The target is an AA1-like domain-containing protein from Penicillium.

Target sequence: MKFSLPFCLALVTYITPALADGVAADVNIRYVDGEDEQISIFSDTGCYDTVNPTTSVRSIDVSQVDDRPKCIFYTDPGCKGDDWTIEVPKNSETGTKTQRFSRSFIVASLECFKAE

Starting binder sequence: QERRRRRRRRLLRNFLLNLLANVARNYGLRDPAVIRRIKRAIREITEANLSEEEKLEQFVKRIAELFPDDAPEIRRRLYRRFRRYQRFLRRAQ

All structures and outcomes here are computed: a score of the modelled interface settles each verdict, with no laboratory measurement behind it.

## L20E and R25Q

Problem: In the binder's first helix, Leu20 packs against target Phe42, while Arg25 rests on target Val65 and forms a salt bridge with Asp26. What do L20E and R25Q do together?

Solution: The variant is inferior by the score, so the starting design remains the current lead. The binder docks differently, Glu20 has no steady partner, and Gln25 only grazes target Thr45. Losing either the hydrophobic contact or the charge pair could be responsible.

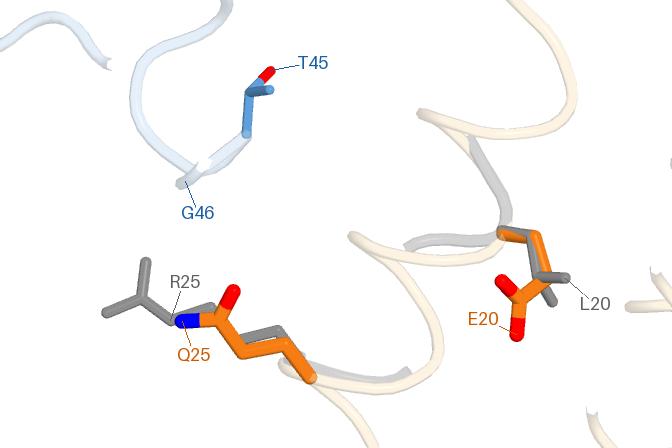
R25Q and L20E near target Thr45 and Gly46, with the old binder laid onto the new pose; old side chains are gray, new ones orange and target residues blue. Only one of the repeated predictions is pictured each time, with dashes for its possible hydrogen bonds; the text counts only contacts that most of the models share.

## A21E

Problem: Binder Ala21, in the first helix, lies against Ser40 and Phe42 on a target strand. How does A21E fare?

Solution: It is predicted to diminish binding sharply, and no reliable pose emerges. Glutamate is probably too large and too charged for this close contact.

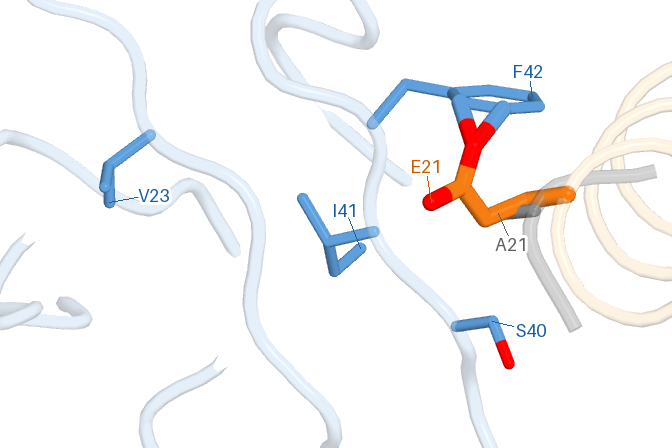
A21E with target Val23, Ser40, Ile41 and Phe42.

## N22H

Problem: The next binder residue, Asn22, only brushes target Ser40. Does N22H matter?

Solution: Predicted binding is essentially unchanged, and the substitution is not kept. Histidine brushes the same serine, suggesting that this position contributes little.

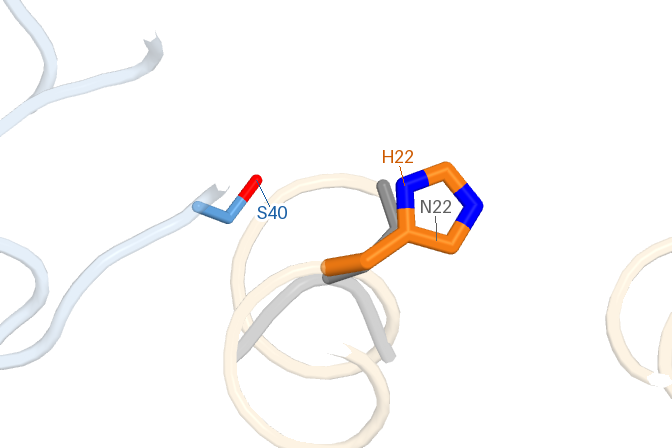
N22H beside target Ser40.

## R25K

Problem: Binder Arg25 pairs with target Asp26 and packs on Val65. What follows from R25K, which keeps the positive charge?

Solution: The variant is far superior by the score and becomes the current lead. Lys25 keeps both contacts. Elsewhere, binder Asn18 gains a hydrogen bond to target Tyr48, and binder Leu89 meets target Val51. The slimmer lysine may let the binder settle better, though its own contacts do not explain so large a gain.

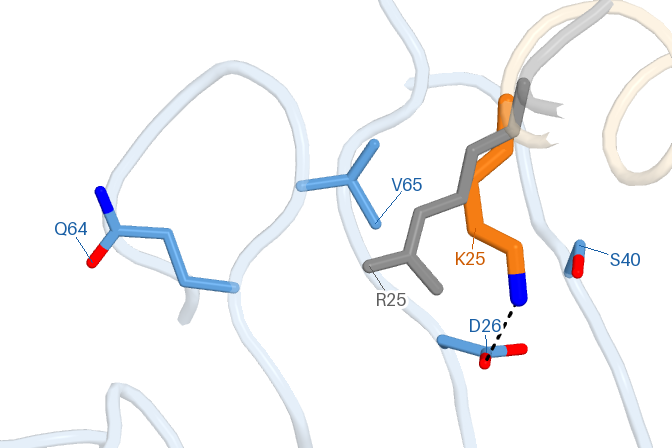
R25K among target Asp26, Ser40, Gln64 and Val65.

## A21E and A92G

Problem: In the current lead, Ala21 fits against target Val23, Ser40, Ile41 and Phe42. Ala92, ending the fourth helix, grazes target Val51 and Pro53. What happens with A21E plus A92G?

Solution: The pair is expected to hurt badly and is dropped. Again there is no trustworthy pose. A21E did this alone earlier, so it is the likely cause, and the effect of A92G stays unknown.

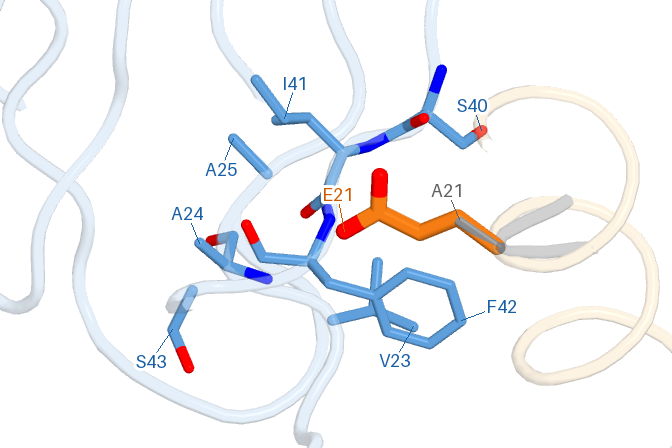
A21E laid onto the earlier design's pose, near target Val23, Ser40, Ile41 and Phe42.

## A24L

Problem: Binder Ala24, one helical turn beyond Ala21, also packs on target Phe42. What does the larger hydrophobic side chain of A24L do?

Solution: Predicted binding is greatly reduced. Leu24 still touches Phe42, but binder Lys25 loses its packing on target Asp26 and Val65, and binder Ala21 leaves target Ile41. New contacts appear, including binder Leu11 on target Val51, without compensating. The leucine probably wedges the helix out of position.

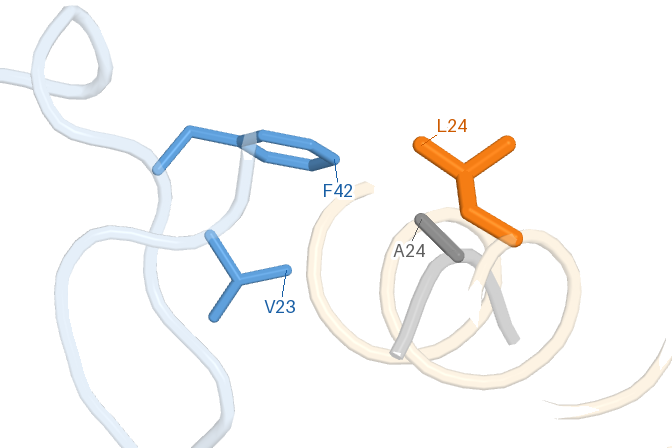
A24L with target Val23 and Phe42.

## R36L and Y85R

Problem: Arg36, in the binder's second helix, skims target Leu19 and Asp21. Tyr85, in the fourth, packs on target Val51. How do R36L and Y85R fare?

Solution: They are expected to hurt, and neither is kept. Leu36 has no lasting contact, Arg85 hardly reaches Val51, and binder Asn18 loses hydrogen bonds to target Tyr48 and the Gln38 backbone. Arginine may cover valine less well than an aromatic ring does, but the substitutions cannot be separated.

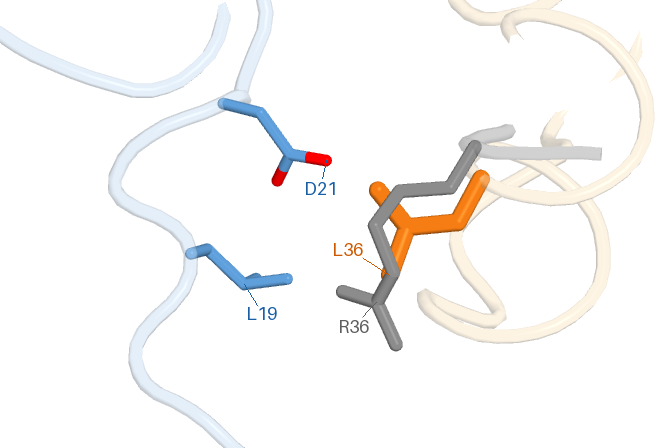
R36L near target Leu19 and Asp21.

## I35F

Problem: From the second helix, binder Ile35 packs on target Asp21 and Phe42. What does an aromatic ring, through I35F, bring?

Solution: This variant is markedly inferior by the score. Phe35 still meets Phe42 and trades Asp21 for target Ala20. The ring may fit poorly in a space shared with the first helix, although the contacts alone do not account for the drop.

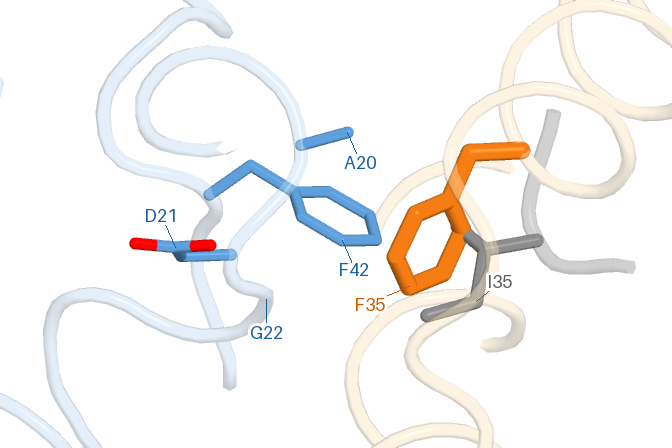
I35F with target Ala20, Asp21, Gly22 and Phe42.

## R30K and F88M

Problem: Arg30, in a binder loop, forms a salt bridge with target Asp66. Phe88, in the fourth helix, packs on target Glu35, Asp36, Val51 and Asn52. What comes of R30K with F88M?

Solution: Predicted binding is improved, and both substitutions enter the current lead. Lys30 keeps the salt bridge, Met88 packs on target Glu37 and Val51, and binder Ala92 now meets target Asn52. Flexible methionine may suit this partly polar surface better than a rigid ring, but either substitution could be the source of the gain.

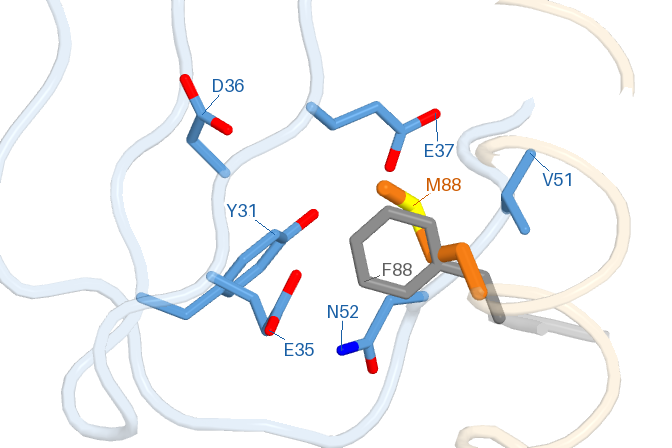
F88M among target Tyr31, Glu35, Asp36, Glu37, Val51 and Asn52.

## L17F

Problem: Binder Leu17, in the first helix, lightly touches target Ser40, Phe42 and Thr45. How does L17F change things?

Solution: It is predicted to diminish binding. Phe17 still only skims Ser40 and Phe42, while the neighbouring binder Asn18 loses its packing on target Tyr48. The extra bulk seems to disturb a neighbour without adding useful contact.

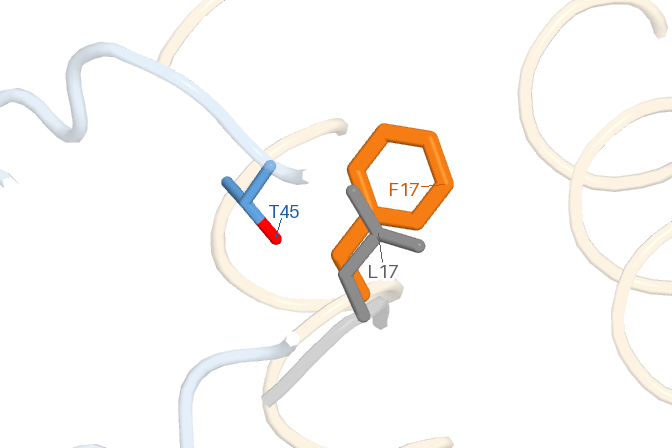
L17F near target Thr45.

## L20I and K30N

Problem: Binder Leu20 packs on target Phe42, and binder Lys30 pairs with target Asp66. What is the result of L20I with K30N?

Solution: Predicted binding is strongly reduced. Ile20 stays on Phe42, but Asn30 has no steady partner. Binder Ala21 also loses target Val23, and binder Lys25 loses target Val65. The missing salt bridge is a plausible cause, though isoleucine's different branching may contribute.

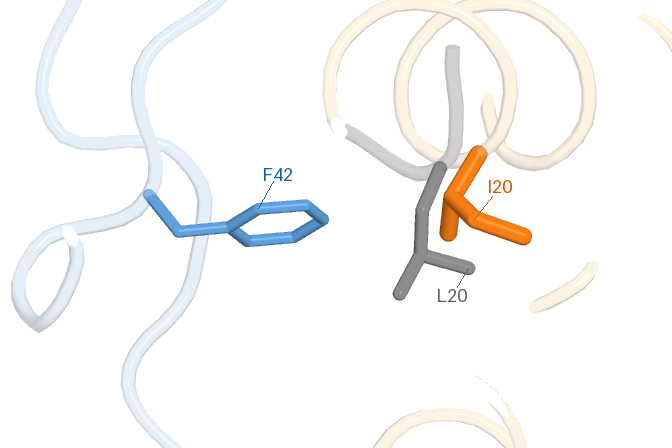
L20I against target Phe42.

## R10A

Problem: Early in the first helix, binder Arg10 forms a salt bridge with target Asp49. What does trimming it with R10A do?

Solution: The variant is inferior by the score. Ala10 makes no steady contact, and the hydrogen bond from binder Asn18 to target Tyr48 disappears. The charge pair probably holds this end of the helix against the target loop.

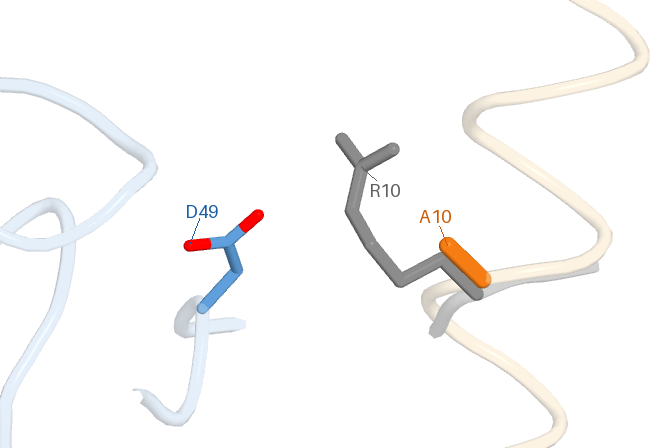
R10A near target Asp49.

## R36K

Problem: In the current lead, Arg36 has no steady contact with the target. Does R36K make a difference?

Solution: The two designs are about level by the score, so arginine stays. Lys36 finds no partner either, as fits a position at the edge of the interface.

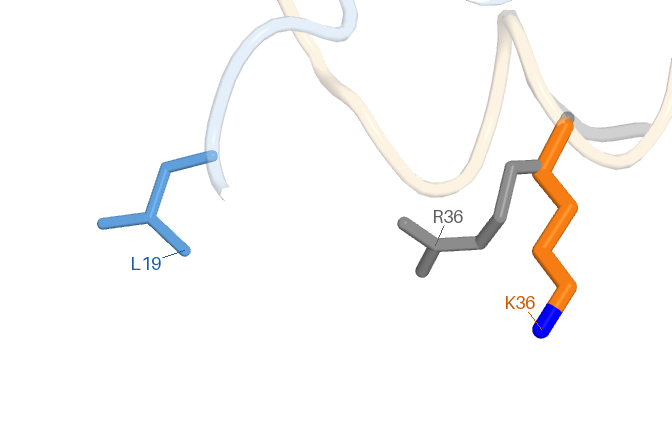
R36K near target Leu19.

## L20P

Problem: Binder Leu20 packs on target Phe42 from the middle of the first helix. How does L20P fare?

Solution: It is expected to hurt severely, and the complex has no dependable pose. Proline lacks the backbone hydrogen-bond donor a helix needs, so it probably distorts this central helix as well as removing the leucine contact.

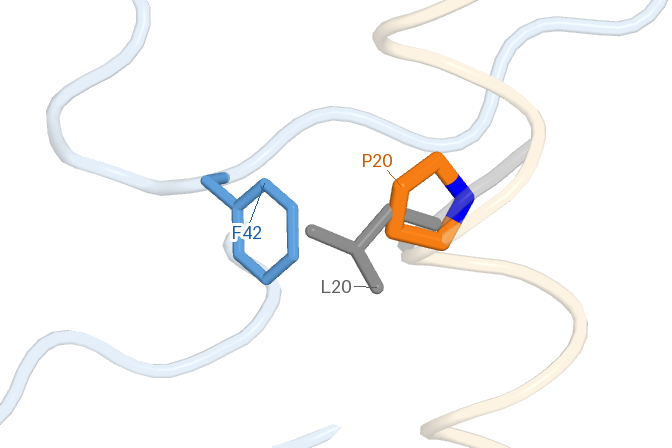
L20P laid onto the earlier design's pose, beside target Phe42.

## K30E

Problem: Binder Lys30 forms a salt bridge with target Asp66. What follows when K30E reverses its charge?

Solution: Predicted binding is much reduced. Glu30 has no steady contact and binder Ala21 loses target Val23, although binder Asn14 gains a hydrogen bond to the backbone of target Asp49. Attraction to Asp66 has presumably become repulsion. Together with the earlier Asn30 variant, this argues for a positive charge here.

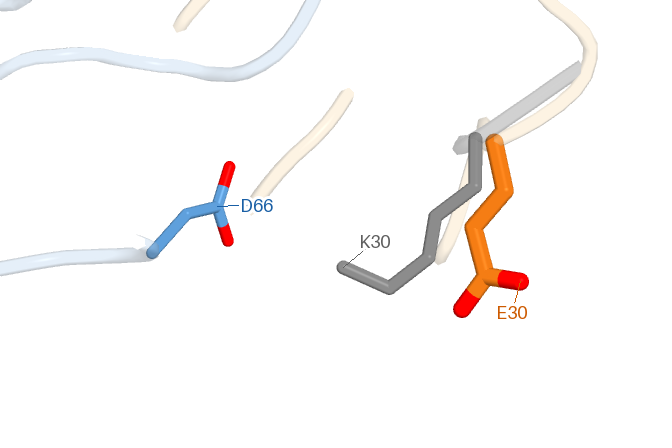
K30E near target Asp66.

## N14F

Problem: Binder Asn14, in the first helix, packs on Tyr48 in a target loop. What does N14F do?

Solution: It is predicted to boost binding and joins the current lead. Phe14 spreads across target Cys47, Tyr48 and Asp49. This loop apparently has room for a broad ring, which can bury more surface than the small, polar asparagine.

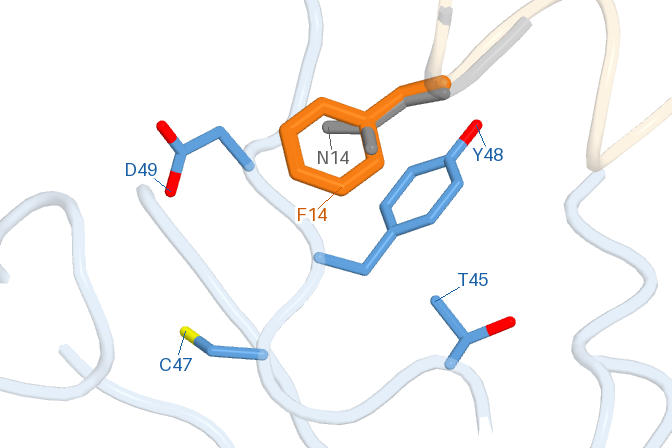
N14F with target Thr45, Cys47, Tyr48 and Asp49.

## R10K and A24V

Problem: Binder Arg10 pairs with target Asp49, while binder Ala24 now only grazes target Val23 and Phe42. How do R10K and A24V fare together?

Solution: Predicted binding is about the same, and neither is carried forward. Lys10 preserves the salt bridge. Val24 packs on Val23 and Phe42, but binder Ala21 loses target Ile41, perhaps cancelling the benefit. Valine seems to fit where the longer leucine did not.

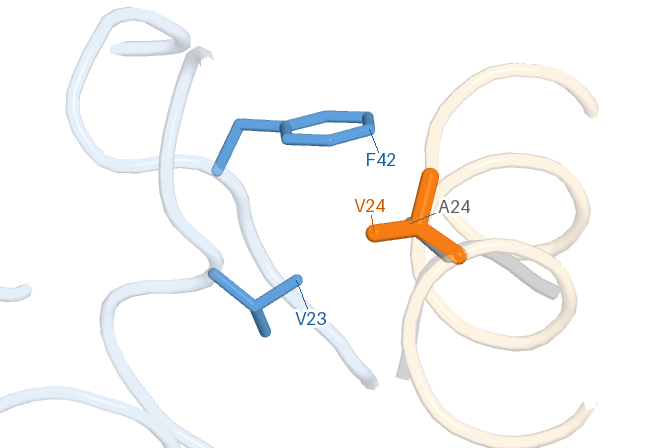
A24V with target Val23 and Phe42.

## L89V and R91K

Problem: In the binder's fourth helix, Leu89 packs on target Val51, and Arg91 forms a salt bridge with target Glu35. What do L89V and R91K change?

Solution: They are expected neither to help nor to hurt, and the current lead stands. Val89 still meets Val51, and Lys91 switches to target Asp33. Binder Arg81 loses its hydrogen bond to the backbone of target Gln38, and binder Ala92 leaves target Asn52. Retaining a hydrophobic contact and a charge pair may be enough here.

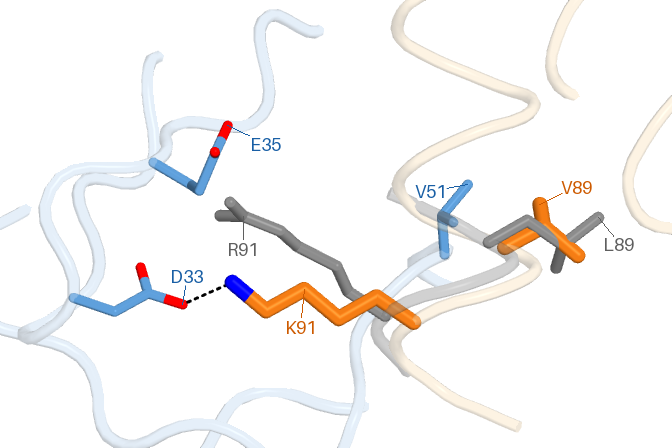
R91K and L89V with target Asp33, Glu35 and Val51.

## R9K

Problem: Binder Arg9, in the first helix, has no steady target partner. What is the effect of R9K?

Solution: Predicted binding is effectively unchanged, so it is not kept. Lys9 also lacks a partner, and a new contact between binder Pro32 and target Leu19 brings no evident gain.

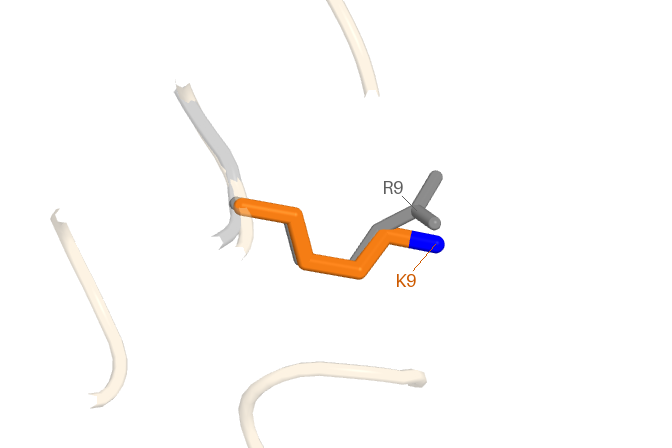
R9K, with no target residue close enough to be drawn.

## What this target wants

The best design carries N14F, R25K, R30K and F88M. It is far superior to the start by the score, and its interface is predicted with confidence.

Final binder sequence: QERRRRRRRRLLRFFLLNLLANVAKNYGLKDPAVIRRIKRAIREITEANLSEEEKLEQFVKRIAELFPDDAPEIRRRLYRRFRRYQRMLRRAQ

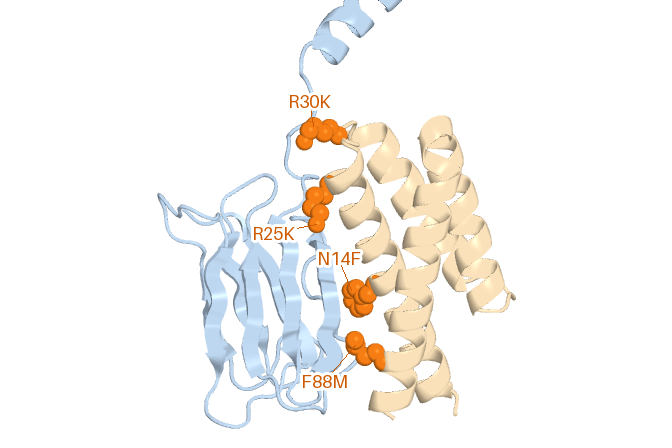
The final complex, with the target pale blue, the binder pale orange and the side chains that differ from the start as orange spheres.

The predictions favor a first helix lying close against the target strand from Gln38 to Phe42. Binder Asn18 hydrogen-bonds to the backbone of target Gln38 and Ser40 and also to Tyr48, contacts that several inferior variants partly lose. Around target Phe42, the favored binder residues are Leu20, Ile35, a small Ala21, and alanine or perhaps valine at 24. An aromatic ring is favored at binder position 14, over target Tyr48.

Positive side chains are favored opposite the target's acids: binder position 10 for Asp49, 25 for Asp26 and 30 for Asp66, with lysine strongly preferred to arginine at 25. In the fourth helix, binder Tyr85, Met88 and Leu89 cover target Val51, while Arg84 and Arg91 pair with target Asp36 and Glu35, though none was varied alone. Binder positions 9, 22 and 36 tolerate the mild substitutions tried singly.

The predictions argue against glutamate at binder positions 21 and 30, removing the charge at 10, proline at 20, and extra bulk such as phenylalanine at 17 or 35 or leucine at 24.